# A nanobody against antibiotic biosynthesis monooxygenase

Our target is antibiotic biosynthesis monooxygenase from Actinomycetes.

Target sequence: MYLAAYHFEGNATELLPAYDKLLAAFPPEQILLHACVTRAGGITVFDACPTEADFTAFSTDPGFAAAIADAGLPPARVEPLGEVHAAHGSRTVPS

Starting nanobody: EVQLVESGGGVVQPGGSLRLSCAASGFTVSKAMLYWYRQAAGIERELIASIFPGGMTIYVDSVKGRFTISRDNSENTMYLQMNSLRAEDTGLYYCAAFPSADSLDYPGPFRLYWGQGTLVTVSS

Co-folded model of the target and the binder:
């Protein structure tokens, strides 16, 4: 499992609704490890692919870039992070 | 208008094969995220396979190695090749698409579009 960060610069009140639209393009069953965080100057989305090769194919896919633009997000700055050694979660979130 | 039309469903014996088709109109399949879902009686609809514009494919574990998603850009059609079919594969199979704005023949909403479904029954 390979983790990356996708950085979007701008106003969070505009970015978050656009991020929600982008997320709707992806079935929940495909999500392995995912988090969207707000920060000063934008949002950062952490997402994992099954392999590093899958990350490379996904992050450079013209369909992904088009989905970002169609959702109303600026272009992502993509930061490869690395192989996931361990991931833990103990919180149940209501659906 | 966007339309997705499934075909190729039917009755097949366990261990058999079927190929489902999803003919698309109103958008270009090569520029869309494309999906196959299935729904068995009394169960929520589940995603089983995906294909991305760049050709990346994703499968759920229950179909991996048995099912193959593909597309033919010249026919504007997506396929699901189903091999080694099992009784638990019985259900209604739907194709779905997320077309990009530049893939639509006419401007339209950014949303998931669905076909009507085609029934697959695996029984002896």
């Amino acid at each position: 499992m390979y983790l990356a960060a996708y950085h979007f610069e701008g106003n969070a009140t505009e970015l978050l609704p656009a991020y929600d639209k982008l997320l709707a393009a992806f079935p929940p069953e495909q999500i392995l490890l995912h988090a969207c965080v707000t920060r000063a100057g934008g949002i950062t989305v952490f997402d994992a692919c099954p392999t590093e090769a899958d990350f490379t194919a996904f992050s450079t896919d013209p369909g992904f870039a088009a989905a970002i633009a169609d959702a109303g997000l600026p272009p992502a700055r993509v930061e490869p992070l690395g192989e996931v050694h361990a991931a833990h979660g103990s919180r149940t979130v209501p659906s | 208008e966007v339309q997705l039309v499934e075909s190729g469903g039917g009755v097949v014996q366990p261990g058999g094969s079927l190929r489902l088709s999803c003919a698309a109109s109103g958008f270009t399949v090569s520029k869309a995220m494309l999906y196959w879902y299935r729904q068995a009686a009394g169960i929520e609809r589940e995603l089983i396979a995906s294909i991305f514009p760049g050709g990346m494919t994703i499968y759920v574990d229950s179909v991996k190695g048995r099912f193959t998603i593909s597309r033919d850009n010249s026919e504007n059609t997506m396929y699901l090749q189903m091999n080694s079919l099992r009784a638990e594969d019985t259900g209604l199979y739907y194709c779905a698409a997320f077309p990009s704005a530049d893939s639509l023949d006419y401007p339209g909403p950014f949303r998931l579009y669905w076909g009507q479904g085609t029934l697959v029954t695996v029984s002896s």

Every complex here is a computed model, and every outcome is a prediction rather than a measurement.

## Across the three binding loops

We begin with p.Met56Ser + p.Arg111Pro in the nanobody, numbering sequentially along each chain, and this mutant scores below the start, our incumbent. It shortens a hydrophobic side chain in CDR2 and stiffens the CDR3 backbone. Neither design docks reliably, so contacts offer no explanation.

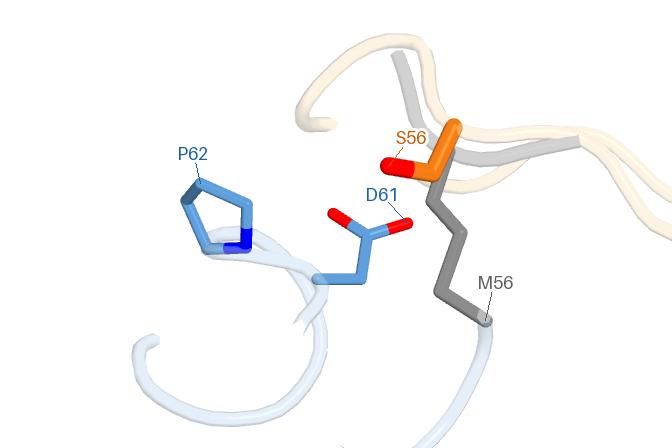
Here is p.Met56Ser, with the old binder laid onto the new pose, the old side chain gray, the new one orange, and target Asp61 and Pro62 blue. These views use one predicted model apiece and draw its polar contacts as dashes; only those that persist from model to model count as bonds in the text.

Next, p.Tyr35Asn + p.Gly54His is expected to reduce affinity. CDR1 loses an aromatic ring while CDR2 gains one in place of a flexible glycine, and the binder's placement remains uncertain.

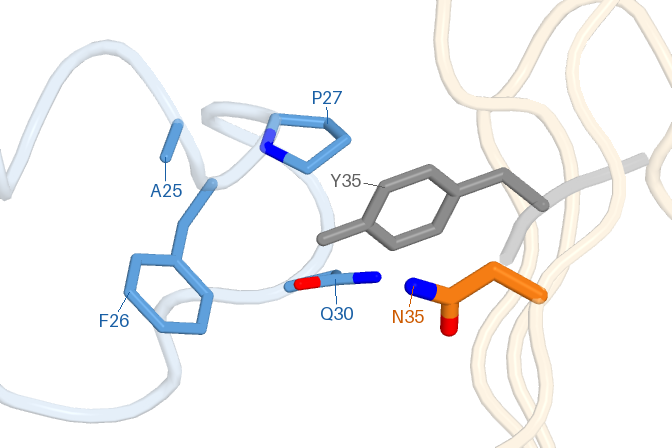
The p.Tyr35Asn site appears with target Ala25, Phe26, Pro27 and Gln30.

With p.Pro53Phe alone, the nanobody is less likely to bind, by the model. Replacing proline frees the CDR2 backbone and adds bulk, though we cannot tell which matters.

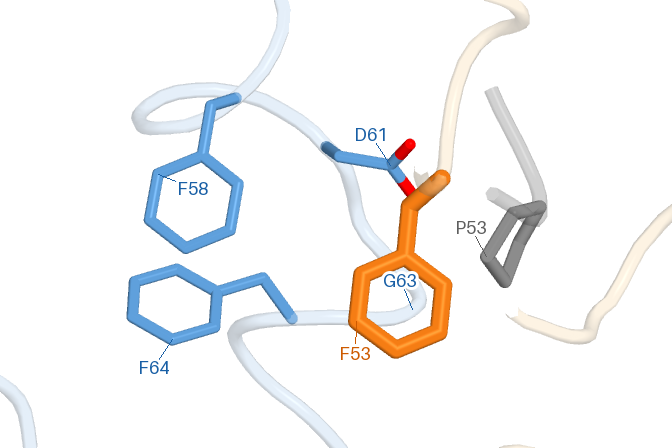
We see p.Pro53Phe with target Phe58, Asp61, Gly63 and Phe64.

Staying in CDR2, p.Ser50Ile + p.Gly55Ser scores below the incumbent. Both positions grow and position 50 loses its hydroxyl, still without a dependable pose.

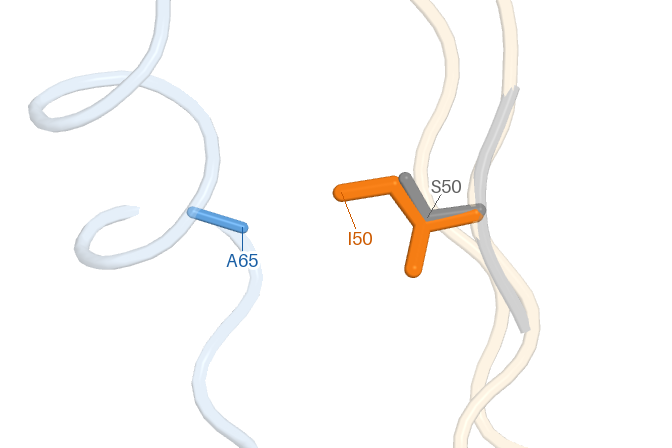
This view shows p.Ser50Ile and target Ala65, with the old binder superposed on the new pose.

Under p.Gly54Ala + p.Ile58Ser, the modelled interface deteriorates. Alanine restricts the CDR2 backbone and serine removes hydrophobic surface, but the docking is too uncertain to blame either.

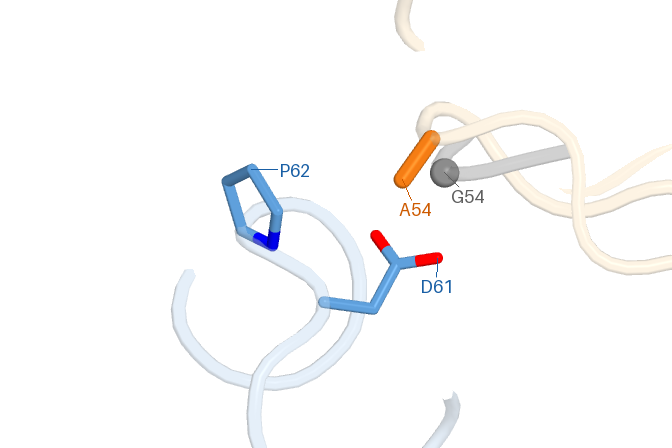
Target Asp61 and Pro62 accompany p.Gly54Ala.

The triple mutant p.Gly54Lys + p.Phe98Met + p.Ser100Asp is expected to reduce affinity too. It adds a charge to both CDR2 and CDR3 and trades a ring for a flexible chain, and again no clear binding mode emerges.

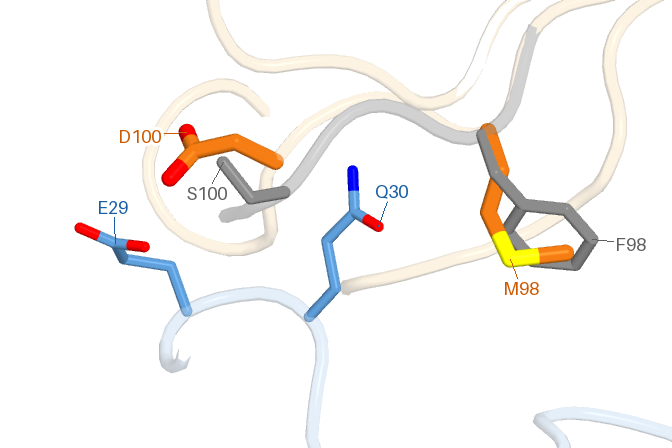
Here p.Phe98Met + p.Ser100Asp appears with target Glu29 and Gln30, the old binder overlaid on the new pose.

In CDR1, p.Met33Ile scores below the start. The side chain stays hydrophobic but now branches beside the backbone. We have no trustworthy contacts to interpret, and the start remains the incumbent.

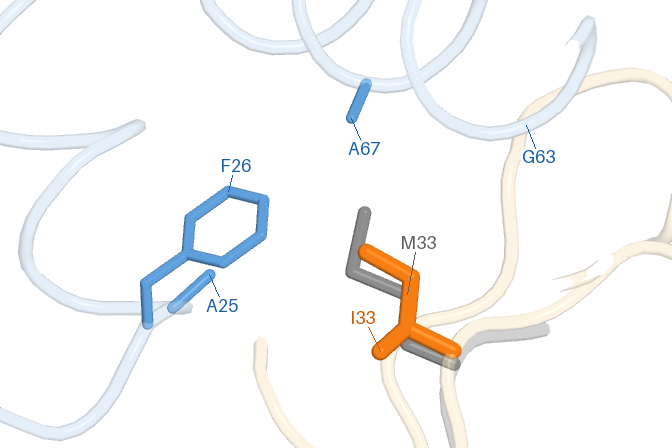
The p.Met33Ile site is drawn with target Ala25, Phe26, Gly63 and Ala67.

## The base of CDR3

Now take p.Phe98Leu, which is far more likely to bind, by the model. The nanobody acquires a well-defined pose, with its Leu98 resting against Ala25 on a target helix. Alanine offers only a methyl group, so a partner must come close, and leucine plausibly permits an approach that the larger ring hinders. This mutant becomes the incumbent.

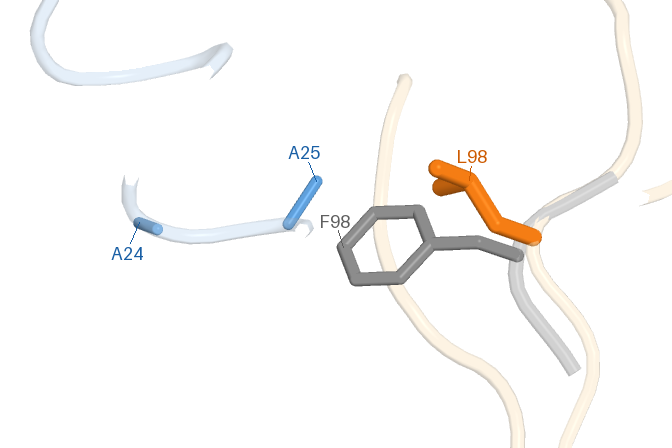
We see p.Phe98Leu with target Ala24 and Ala25.

Switch to the isomer with p.Leu98Ile, and the modelled interface deteriorates sharply. The defined pose is lost, and with it the evidence of packing on target Ala25. Isoleucine branches nearer the backbone, which this version of the loop may accommodate poorly.

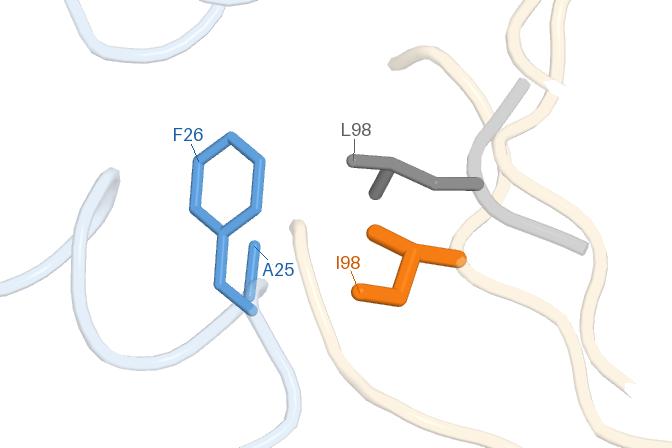
Target Ala25 and Phe26 are shown with p.Leu98Ile.

The pair p.Leu98Ile + p.Arg111Gly scores above the Leu98 incumbent. Binder Ile98 meets target Ala25, as leucine does. Binder Arg111 has no consistent partner, whereas Gly111 just brushes that same alanine, and binder Ala101 gains packing against target Asp70.

Notice that only the glycine separates this mutant from the previous one, so it accounts for the rescue. Its small size and backbone freedom may let CDR3 settle around isoleucine. We carry both mutations forward.

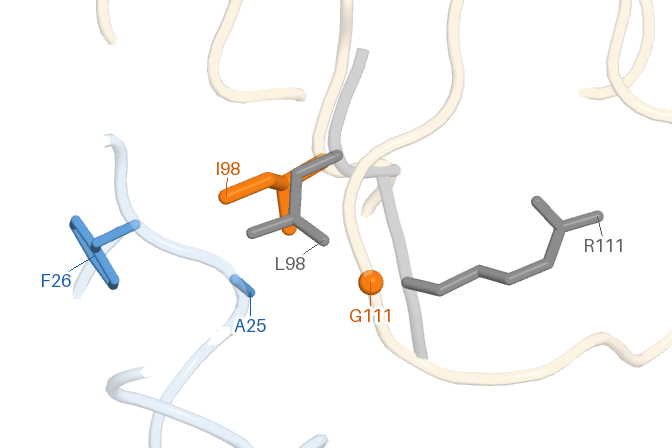
This is p.Leu98Ile + p.Arg111Gly with target Ala25 and Phe26.

## Along CDR2 and CDR3

Back in CDR2, p.Pro53Leu is expected to reduce affinity greatly. The incumbent's Pro53 lies against target Gly63, while the mutant has no reliable placement. Glycine leaves the target's backbone exposed, and a compact proline probably fits that surface while holding its own loop in shape.

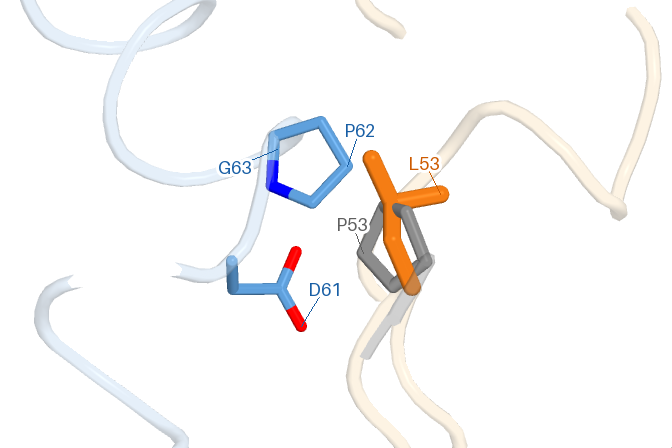
The p.Pro53Leu site appears with target Asp61, Pro62 and Gly63.

In CDR3, p.Ala101His + p.Phe110Gln scores far below the incumbent. Consider what the original residues do. Binder Ala101 packs against target Asp70 and makes a backbone hydrogen bond to it. Binder Phe110 spans two helical stretches of the target, touching Lys21, Leu22 and Ala25 on one and Ala67, Asp70 and Ala71 on the other. The mutant no longer docks convincingly, and either histidine's bulk or glutamine's polarity could be responsible.

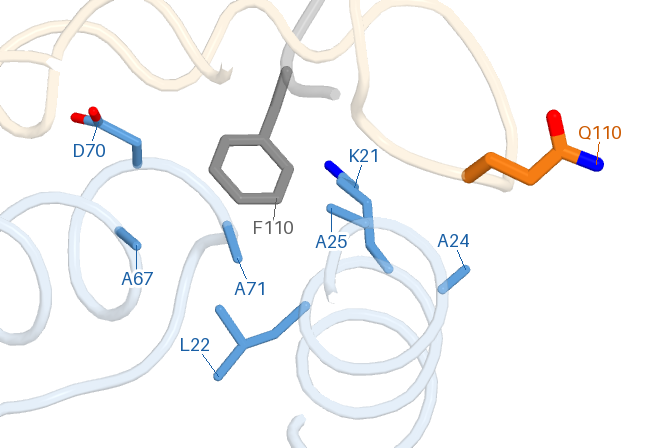
Laid onto the incumbent's pose, p.Phe110Gln is shown with target residues including Lys21, Leu22 and Asp70.

With p.Phe110Asp by itself, the design is much less likely to bind, by the model. The ring's broad contact gives way to an uncertain pose, and this time position 110 alone is responsible. A target patch rich in leucine and alanine presumably offers little compensation for burying a carboxylate, and target Asp70 may repel it.

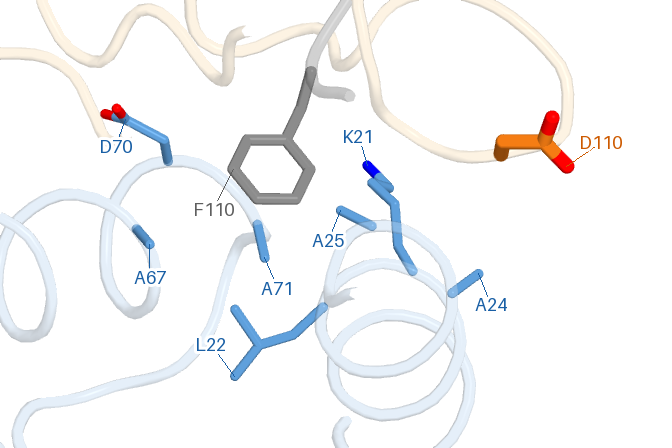
Here p.Phe110Asp is placed on the incumbent's pose, with target residues including Leu22, Ala67 and Asp70.

For p.Met56Glu + p.Leu112Ser, the modelled interface deteriorates severely. In the incumbent, Met56 leans on target Ala57 and Phe58, and Leu112 grazes target Ala25. With both made polar, the pose is unresolved. Lost hydrophobic contact is a reasonable inference, though we cannot divide the cost between them.

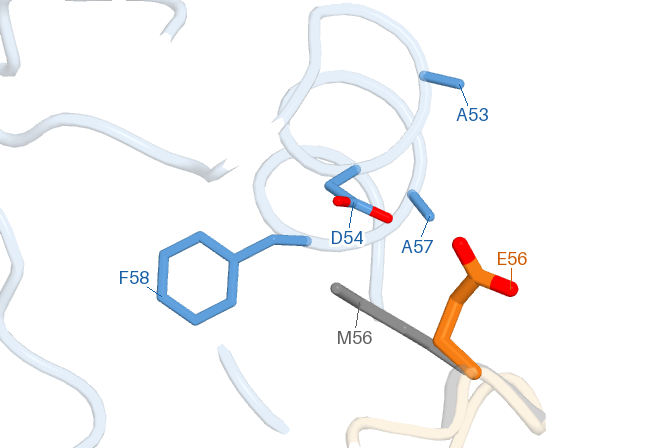
Superposed on the incumbent's pose, p.Met56Glu appears with target Ala53, Asp54, Ala57 and Phe58.

Then p.Ser50His + p.Phe110Trp is expected to reduce affinity substantially. Binder Ser50 hydrogen-bonds to target Gln30, and Phe110 covers the helical patch we have just seen. With both enlarged, the model cannot place the nanobody securely. Either site may be crowded, so we cannot judge tryptophan on its own.

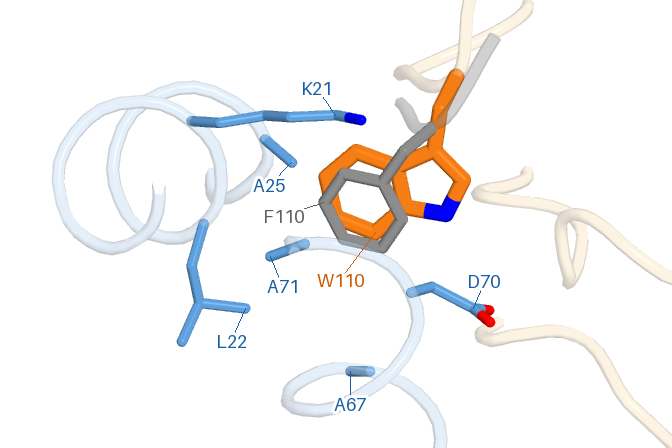
We see p.Phe110Trp with target Lys21, Leu22, Ala25, Ala67, Asp70 and Ala71.

The single mutation p.Phe110His scores far below the incumbent. Histidine keeps a flat ring, yet the well-defined packing across the target's helices is gone. It is smaller and more polar than phenylalanine, which suggests that this patch needs hydrophobic area as well as shape.

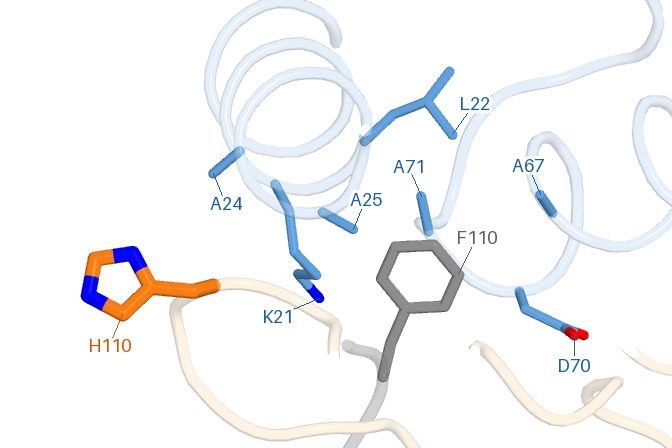
Overlaid on the incumbent's pose, p.Phe110His is drawn with target residues including Leu22, Ala25 and Ala71.

Now consider p.Phe52Trp + p.Gly108Glu + p.Leu112Val, which is expected to enhance affinity. Binder Phe52 contacts target Phe58 and Asp61; Trp52 keeps both and also reaches target Phe26 and Phe64. The larger indole seems well suited to this aromatic cluster. Binder Val112 sits against target Ala25, which leucine only skims, while position 108 has no persistent target contact before or after. The added packing may explain the gain, but no mutant isolates any of the three. We keep them all.

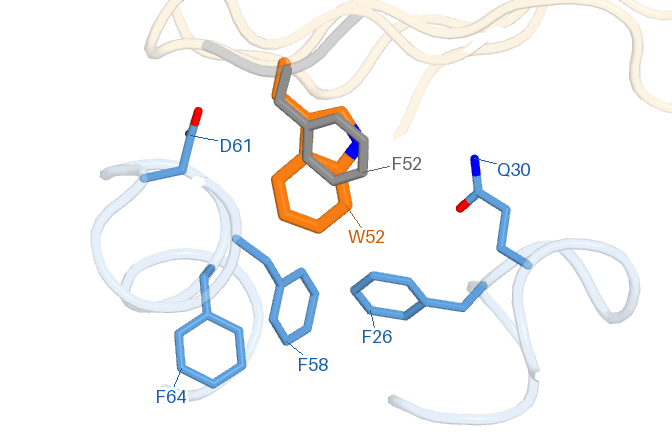
The p.Phe52Trp site is shown with target Phe26, Gln30, Phe58, Asp61 and Phe64.

## The whole interface

That mutant is our best overall. It carries p.Phe52Trp + p.Phe98Ile + p.Gly108Glu + p.Arg111Gly + p.Leu112Val, scores far above the start, and has a confidently predicted interface.

Final nanobody: EVQLVESGGGVVQPGGSLRLSCAASGFTVSKAMLYWYRQAAGIERELIASIWPGGMTIYVDSVKGRFTISRDNSENTMYLQMNSLRAEDTGLYYCAAIPSADSLDYPEPFGVYWGQGTLVTVSS

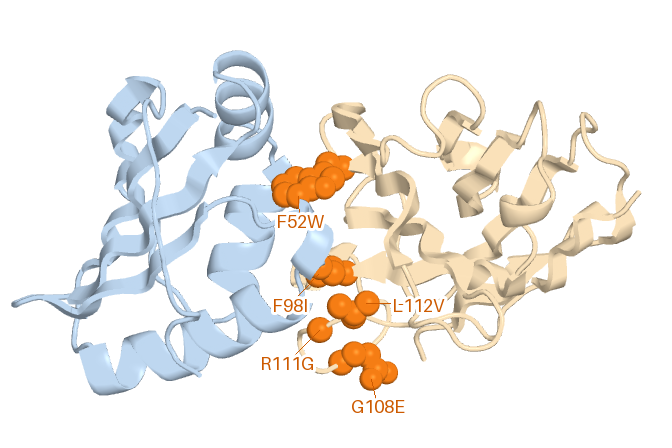
The final complex shows the target in pale blue and the binder in pale orange, with side chains that differ from the start as orange spheres.

So what does this target want? The predictions favor a largely hydrophobic face with two aromatic anchors: binder Phe110 across the alanine-rich helical patch, and Trp52 among the target's phenylalanines. Around target Ala25, they favor aliphatic side chains at binder positions 98 and 112, with isoleucine at 98 accompanied by glycine at 111.

In support, binder Pro53 covers target Gly63, Met56 meets target Ala57 and Phe58, and Met33 meets target Phe26. Binder Tyr35 joins framework Tyr37 and Leu47 around target Pro27. Hydrogen bonds link binder Ser50 to target Gln30, and backbone hydrogen bonds link binder Leu47, Gly54 and Ala101 to target Glu29, Asp61 and Asp70, respectively.

The predictions argue against polar or charged residues at binder position 110, bulky replacements for Pro53, and phenylalanine or isoleucine at 98 while Arg111 remains. More tentatively, since these mutations come only in combinations, they favor keeping Ser50, Gly54 and Ala101 small, and positions 56 and 112 hydrophobic.